# Fitting a minibinder to a bacterial CBS domain-containing protein

The site on this bacterial CBS domain-containing protein mixes nonpolar side chains with acids, bases and exposed backbone. A binder has to cover the greasy parts while compensating any polar group that it strips of water. Here an 85-residue helical minibinder faced that problem. All structures and binding effects below were predicted, not measured, and may be mistaken.

Target sequence: MTIQSIAIKDYMSASLVMFTPEMEIMKAIQVLVKNCISAAPVINERGDLVGLLSEKECMKVAINAGYHEQHGGQVLDYMTAEVITVEADNTIIDMAKLFLKIGPRHYPVMEDNRLVGQMSRRDVLRALVDINKR

Starting binder: DELEALERAAREAEERGEPVQAVLYLAQVAEYVIGGGLEYAKDPEEAVRLIERMLAILGDRDPELARAYRIQLNMWREEVARRRQ

Computed backbone of the complex, before any changes:
Amino acid sequence: MTIQSIAIKDYMSASLVMFTPEMEIMKAIQVLVKNCISAAPVINERGDLVGLLSEKECMKVAINAGYHEQHGGQVLDYMTAEVITVEADNTIIDMAKLFLKIGPRHYPVMEDNRLVGQMSRRDVLRALVDINKR
Amino acid sequence: DELEALERAAREAEERGEPVQAVLYLAQVAEYVIGGGLEYAKDPEEAVRLIERMLAILGDRDPELARAYRIQLNMWREEVARRRQ
């Protein structure tokens, strides 16, 4: 068994911290801050992934509040629709290569356009630890 | 460990009358107990139970957050039903 043959579906996790596009942006920011989470996916009423709200997008809220005295808005107004995702059958090596790039700390994992989990750097490292125990 | 700490934090938040915070801790518990998402989950029925508990704790106190959890509950109930076929 080599790390090249291990699929991320065996190491990914579920997460129930998600937003809707219509959610008030300050509510979403409070959720991220209180849970020490850097990003969360945005899902529509059908459960489709439609965006990502991260600390980066939330900086735009702070700028708007500071320069424009605008404190409201919806997650839809700030989220990025260009979400970098991975597939459940990708390998741990694929994830390691992706995490070496500048980018989010978590990637949504997809199967047939459905959100089925998330991967973090910790999940990749957990796979490496497991392999070395053999 | 992190799971035990999260479960304790959720109970304490509920006891303090902080249902939104309790639910947010329970949302993080999911990472440890469900074992993946949807068809990859080791225990999708646990996902349903966990979300139902979260909605019960939350009640009417945060309609936007409740809506997000109801969407997820529907997704997990569909997966449970699919496996029973």
């Amino acid at each position: 068994m080599t790390i090249q043959s291990i699929a991320i579906k065996d190491y990914m996790s579920a997460s129930l911290v998600m937003f809707t596009p219509e959610m008030e942006i300050m509510k979403a920011i409070q959720v991220l801050v209180k849970n020490c989470i850097s990003a969360a996916p945005v899902i529509n009423e059908r459960g489709d992934l439609v965006g990502l709200l991260s600390e980066k997008e939330c900086m735009k809220v702070a700028i708007n509040a500071g320069y424009h005295e605008q404190h409201g808005g919806q997650v839809l107004d700030y989220m990025t629709a260009e979400v970098i995702t991975v597939e459940a059958d990708n390998t741990i090596i694929d994830m390691a290569k992706l995490f070496l790039k500048i980018g989010p700390r978590h990637y949504p994992v997809m199967e047939d356009n459905r959100l089925v989990g998330q991967m973090s750097r910790r999940d990749v490292l957990r796979a490496l630890v497991d392999i070395n125990k053999r | 460990d992190e799971l035990e700490a999260l479960e304790r934090a959720a109970r304490e938040a509920e006891e303090r009358g902080e249902p939104v915070q309790a639910v947010l801790y329970l949302a993080q518990v999911a990472e440890y107990v469900i074992g993946g998402g949807l068809e990859y989950a080791k225990d999708p029925e646990e996902a349903v139970r966990l979300i139902e508990r979260m909605l019960a704790i939350l009640g009417d106190r945060d309609p936007e957050l409740a809506r997000a959890y109801r969407i997820q509950l529907n997704m997990w109930r569909e997966e449970v039903a699919r496996r029973r076929q």

Each variant carried one or more swaps in the binder and was compared with the parent, the best design up to that point.

## Glutamate 64 to glutamine

Glu64, in binder helix 4, lay against target Met23 and Glu24, hydrogen-bonding to the backbone of Glu24 while close to its negative charge. The glutamine variant outperformed the starting design in silico and became the parent. Gln64 kept both the packing and the hydrogen bond, so the gain probably came from removing repulsion between two acids.

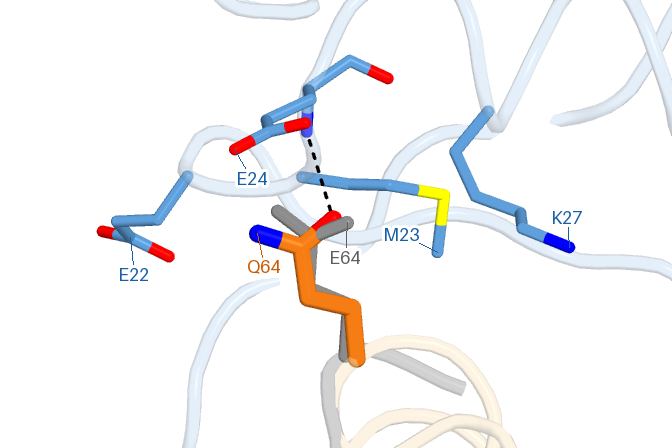
Glutamate 64 (gray) to glutamine (orange), with target Glu22, Met23, Glu24 and Lys27 in blue. In every panel, a dashed line is a polar contact in that particular model; some don't hold up in repeat predictions, and the text doesn't count them.

## Leucine 24 to valine, glycine 36 to phenylalanine, tyrosine 40 to phenylalanine

Leu24, in helix 2, rested on target Val31 and Asn35. In the following loop, Gly36 skimmed target Met12 through Ala14, while Tyr40 contacted target Lys9, Met12 and Glu111, hydrogen-bonding to the last. The calculation strongly disfavored this variant. No reliable binding geometry emerged, leaving the three effects unresolved.

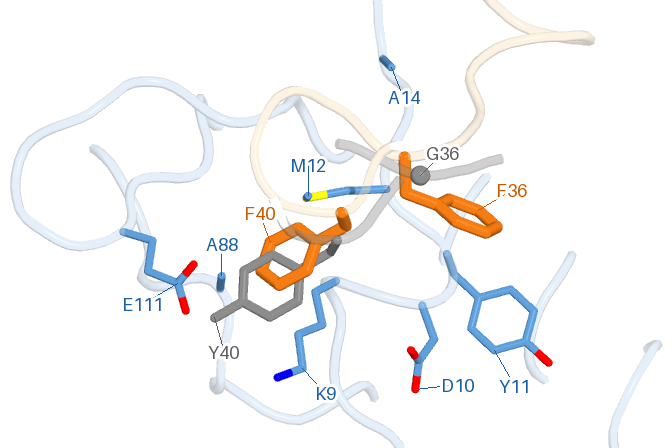
Tyrosine 40 and glycine 36 to phenylalanine, with target Lys9, Met12, Ala14 and Glu111.

## Arginine 67 to lysine

Arg67, in helix 4, formed salt bridges with target Glu22 and Glu45. Predicted affinity was essentially unchanged with lysine, and the parent stayed. Lys67 made both bridges, suggesting that either positive side chain suited this acidic patch.

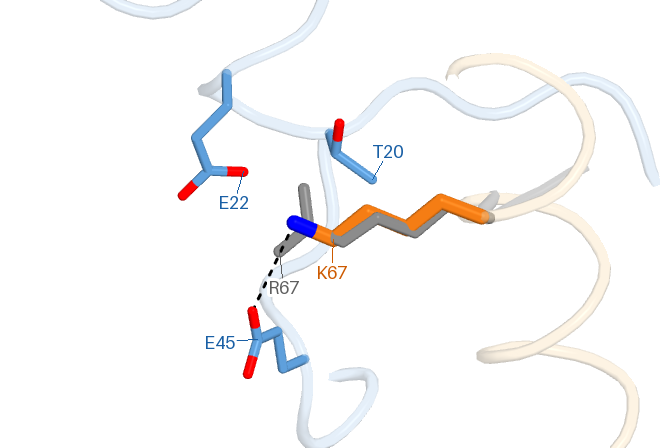
Arginine 67 to lysine, with target Thr20, Glu22 and Glu45.

## Glutamine 21 to tyrosine, tryptophan 76 to phenylalanine

Gln21, in helix 2, grazed target Lys34, and Trp76, in helix 4, touched target Ala14. The variant was expected to be a much weaker binder. It could not be placed on the target with confidence, so contacts offered no explanation.

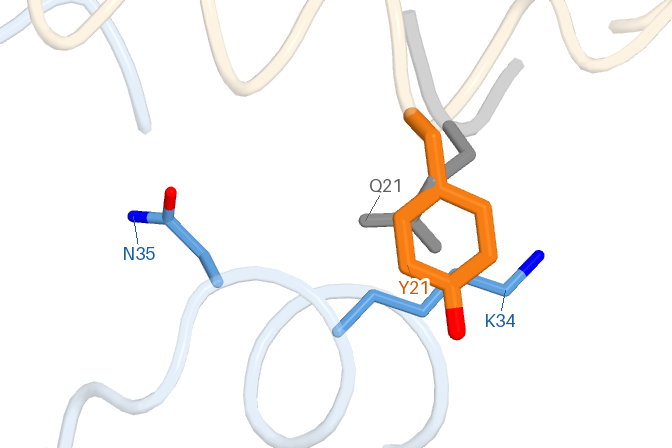
Glutamine 21 to tyrosine, with target Lys34 and Asn35.

## Alanine 30 to arginine, glutamate 31 to arginine, glutamine 64 to serine

In helix 2, Ala30 sat against target Leu16 and Glu31 hydrogen-bonded to target Gln118. Gln64 engaged target Met23 and Glu24. Predicted affinity was far lower after these swaps.

Arg30 bonded to the backbone of target Ala14, and Arg31 paired with target Asp123 but approached the target's positive Arg126. Ser64 lost the bond to target Glu24. Repulsion and serine's short reach may both have contributed.

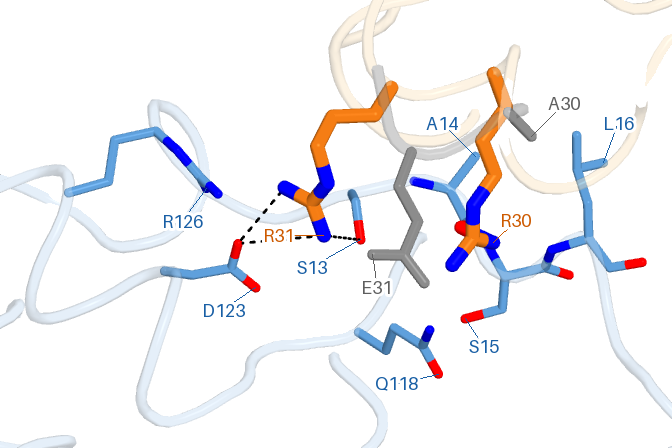
Alanine 30 and glutamate 31 to arginine, with target Ala14, Leu16, Gln118, Asp123 and Arg126.

## Leucine 24 to phenylalanine

Leu24 contacted Val31 and Asn35 on a target helix. With phenylalanine there, the design underperformed the parent by a wide margin in silico. The ring kept those neighbors and added target Val17, but binder Leu38 lost its packing and backbone bond with target Val116, the bond passing to binder Gly37. The extra bulk may have disturbed how the loop was seated.

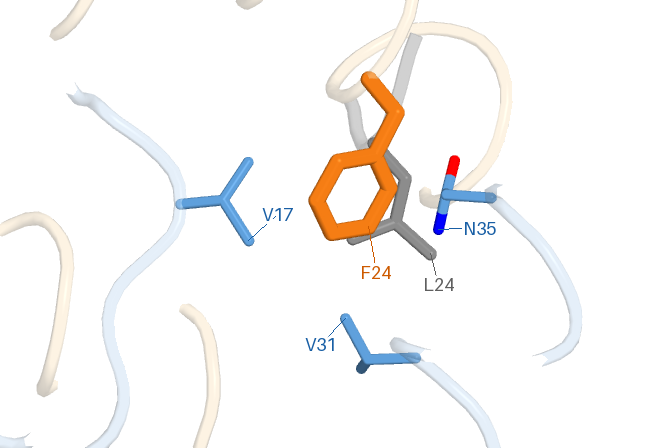
Leucine 24 to phenylalanine, with target Val17, Val31 and Asn35.

## Aspartate 62 to proline

Asp62, in the loop before helix 4, formed a salt bridge with target Lys27. The swap was expected to reduce affinity sharply. Pro62 only brushed target Thr20, and the binder shifted, its Glu18 now pairing with target Lys27. The aspartate's charge may have helped position the binder, though proline's restricted backbone could also have mattered.

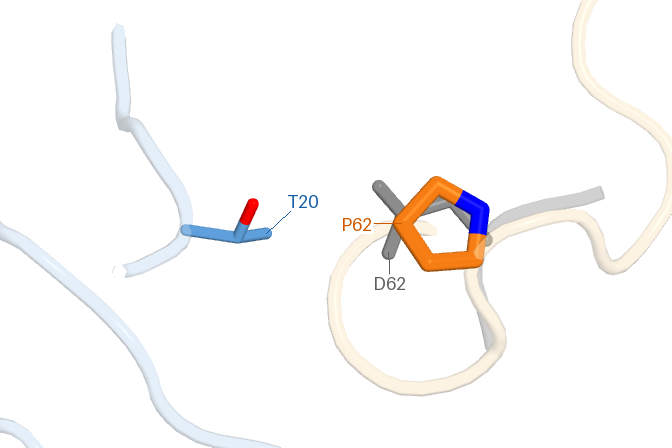
Aspartate 62 to proline near target Thr20, with the old binder laid onto the new pose.

## Isoleucine 34 to glutamate, tyrosine 40 to tryptophan

Ile34, in helix 2, covered target Ala14, while Tyr40 lay among target Lys9, Met12 and Glu111. This pair was heavily disfavored by the calculation. The binder moved, Glu34 found no lasting partner, and Trp40 settled on target Ser15 and Gln118. A charge plausibly suited the nonpolar contact poorly, and the larger ring may not have fitted tyrosine's place.

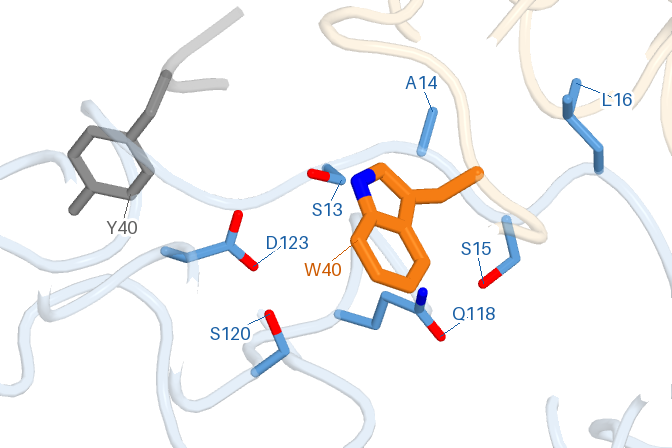
Tyrosine 40 to tryptophan near target Ser15 and Gln118, with the old binder superimposed on the new pose.

## Tyrosine 40 to proline, methionine 75 to phenylalanine

Tyr40 supplied packing and a hydrogen bond to target Glu111, and Met75, in helix 4, lay over target Gly47. Predicted affinity fell steeply, and no dependable complex was modelled. Proline lacks tyrosine's aromatic ring and hydroxyl, but its effect could not be separated from that of Phe75.

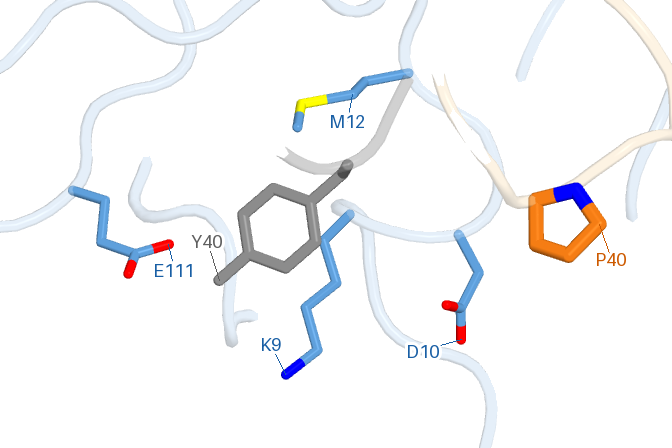
Tyrosine 40 to proline near target Lys9, Met12 and Glu111, with the variant laid onto the parent's pose.

## Glutamine 72 to threonine

From helix 4, Gln72 pressed against target Leu16 and Met18 and hydrogen-bonded to the Leu16 backbone. The threonine variant was expected to bind far more weakly. Thr72 hardly reached these residues, the bond vanished, and binder Met54 also lost contact with target Leu16. Threonine was probably too short to do glutamine's job.

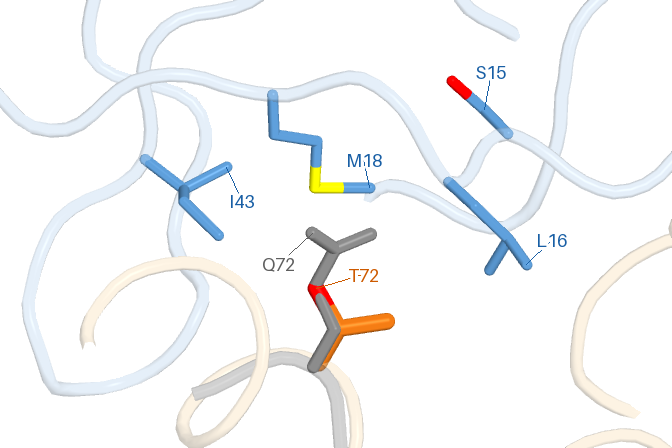
Glutamine 72 to threonine, with target Ser15, Leu16, Met18 and Ile43.

## Alanine 10 to valine, glutamate 18 to aspartate, glutamate 39 to arginine

Ala10, in helix 1, and Glu18, in the next loop, had no persistent target contacts. Loop residue Glu39 paired with target Arg114 but sat near the target's acidic Glu111. Together the swaps were expected to enhance affinity, and all three passed into the new parent.

Arg39 bridged target Glu111 and Asp112 and lay against target Val116, although it was near the like charge of target Arg114. Asp18 paired with target Lys34, while Val10 still had no partner. Better charge matching was the likely reason, but no swap was tested alone.

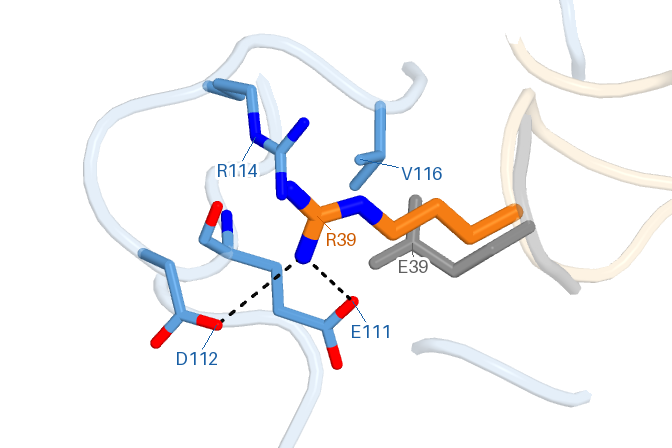
Glutamate 39 to arginine, with target Glu111, Asp112, Arg114 and Val116.

## Leucine 24 to tyrosine, glycine 36 to leucine, arginine 39 to tyrosine

Leu24 touched target Val31, Lys34 and Asn35, Gly36 passed lightly over target Met12 through Ala14, and Arg39 bridged target Glu111 and Asp112. The variant greatly underperformed its parent in silico. Its placement was too uncertain to interpret, so added bulk and lost charge remained only possible causes.

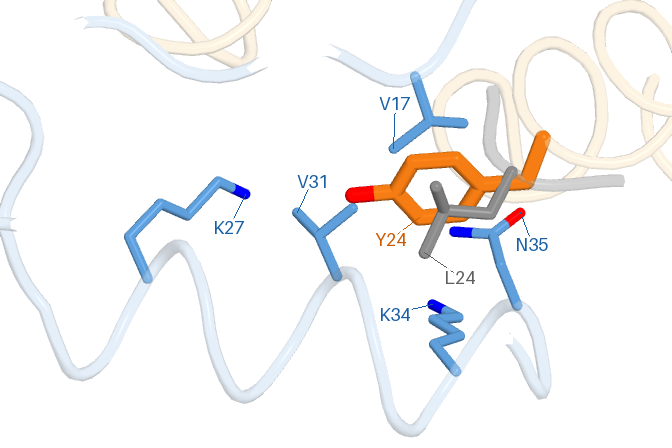
Leucine 24 to tyrosine, with target Val17, Val31, Lys34 and Asn35.

## Isoleucine 71 to methionine

Ile71, in helix 4, nestled against target Ile43 and Glu45. Methionine gave much lower predicted affinity. It kept both neighbors and added target Thr20 and Asn44, while binder Ile51 lost contact with target Leu16. The contacts did not clearly explain so large a drop; perhaps the flexible chain fitted less snugly than branched isoleucine.

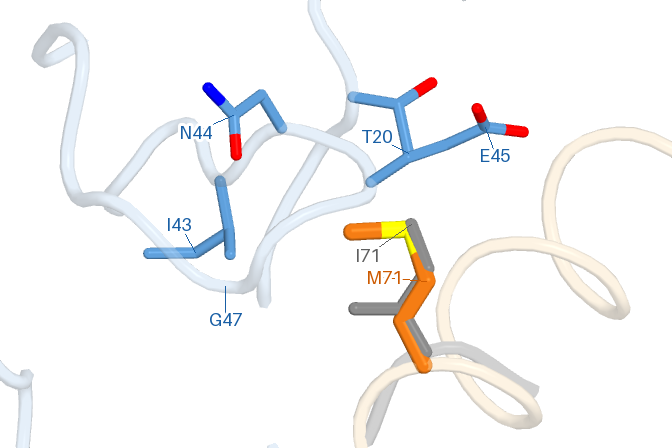
Isoleucine 71 to methionine, with target Thr20, Ile43, Asn44 and Glu45.

## Glutamine 64 to serine, glutamine 72 to lysine

Both glutamines hydrogen-bonded to target backbone, Gln64 at Glu24 and Gln72 at Leu16. Replacing them was expected to reduce affinity greatly. Ser64 made only glancing contact, while Lys72 kept its packing but bonded to the backbone of target Ser15 instead. Losing either original bond could have been costly.

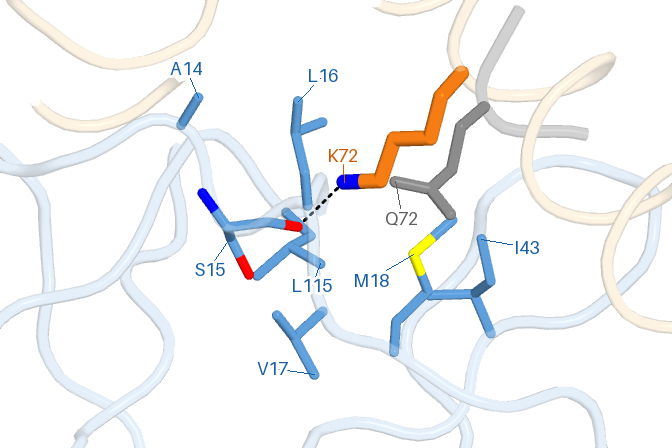
Glutamine 72 to lysine, with target Ser15, Leu16 and Met18.

## Arginine 39 to tyrosine

Arg39 paired with target Glu111 and Asp112 and leaned on target Val116. This single swap was strongly disfavored by the calculation. The binder shifted, and Tyr39 made new contacts around target Ala14, Leu16 and Met18, while binder Leu38 came away from target Val116. The new packing apparently could not replace the salt bridges and the original loop arrangement.

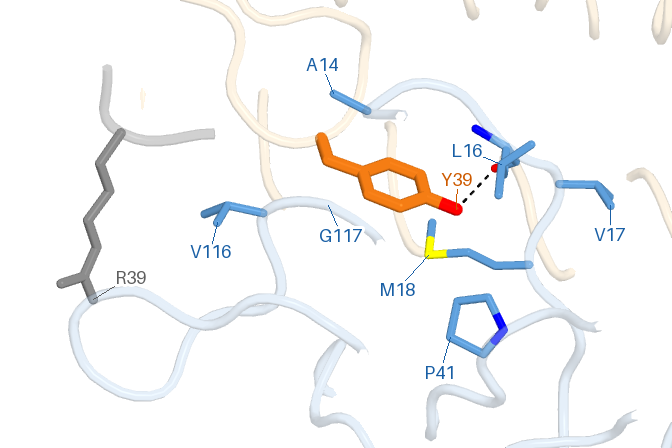
Arginine 39 to tyrosine near target Ala14, Leu16, Met18 and Val116, with the old binder laid onto the new pose.

## Glutamine 21 to asparagine, leucine 38 to valine, tyrosine 40 to arginine

Gln21 lightly touched target Lys34, Leu38 held target Val116 through side chain and backbone, and Tyr40 contacted target Lys9, Met12 and Glu111. The result was expected to be a far weaker binder.

Asn21 hydrogen-bonded to target Lys34, which lost its bridge to binder Asp18. Val38 kept only the backbone bond, and Arg40 gave up target Met12 and Glu111 while sitting beside the positive Lys9. Lost packing and repulsion were both plausible causes.

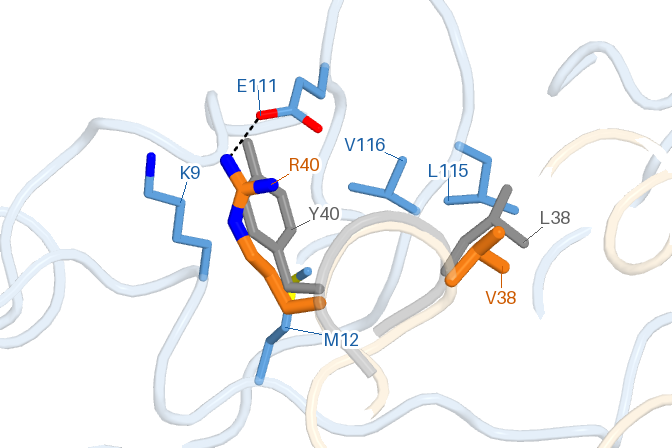
Tyrosine 40 to arginine and leucine 38 to valine, with target Lys9, Met12, Glu111 and Val116.

## Arginine 67 to lysine, tyrosine 69 to phenylalanine

In this parent's helix 4, Arg67 bridged only target Glu45, and Tyr69 touched target Leu16 and bonded to its backbone. The calculation favored the variant, and both swaps were kept. Lys67 reached target Glu22 as well as Glu45, whereas Phe69 lost the bond and scarcely met Leu16. The added bridge may have helped, but lysine alone had been neutral in an earlier parent, so the source of the gain remained unclear.

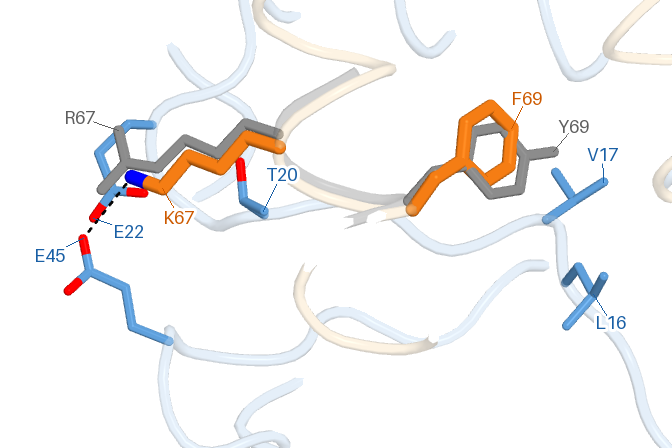
Arginine 67 to lysine and tyrosine 69 to phenylalanine, with target Leu16, Glu22 and Glu45.

## The resulting design

That last variant was the best overall and far outperformed the starting binder in silico. It carried Val10, Asp18, Arg39, Gln64, Lys67 and Phe69.

Final binder: DELEALERAVREAEERGDPVQAVLYLAQVAEYVIGGGLRYAKDPEEAVRLIERMLAILGDRDPQLAKAFRIQLNMWREEVARRRQ

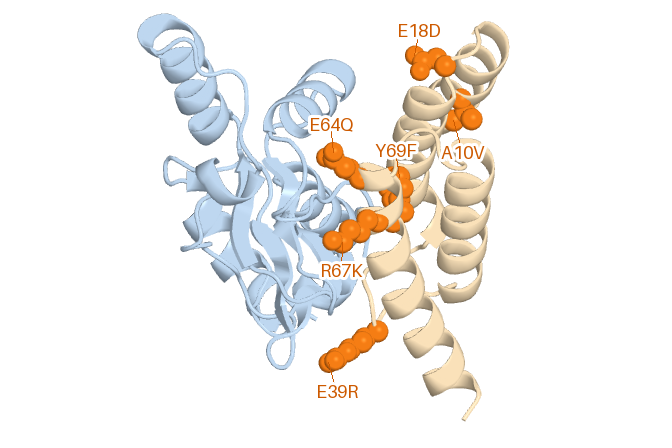
The final complex, with the target pale blue, the binder pale orange and side chains that differ from the start as orange spheres.

## What this target wants from a binder

The predictions favored nonpolar cover for target Ala14 and Leu16, supplied by binder Ala30, Ile34, Ile51 and Met54, with a glutamine at binder position 72 reaching the Leu16 backbone. In the binder loop, they favored designs with Leu38 against target Val116, a positive residue at 39 facing target Glu111 and Asp112, and Gly36 and Tyr40 intact, although those two were changed only alongside other swaps.

Around this core, the calculations preferred matched charges: an acid at binder position 62 for target Lys27, a neutral amide at 64 beside target Glu24, and a base at 67 for target Glu22 and Glu45.

They argued against an aromatic ring at binder position 24 or 39, proline at 62, a shortened side chain at 72, and methionine in place of isoleucine at 71. Several of these touched more of the target yet lowered predicted affinity, so preserving the existing fit appeared to matter more than adding contacts.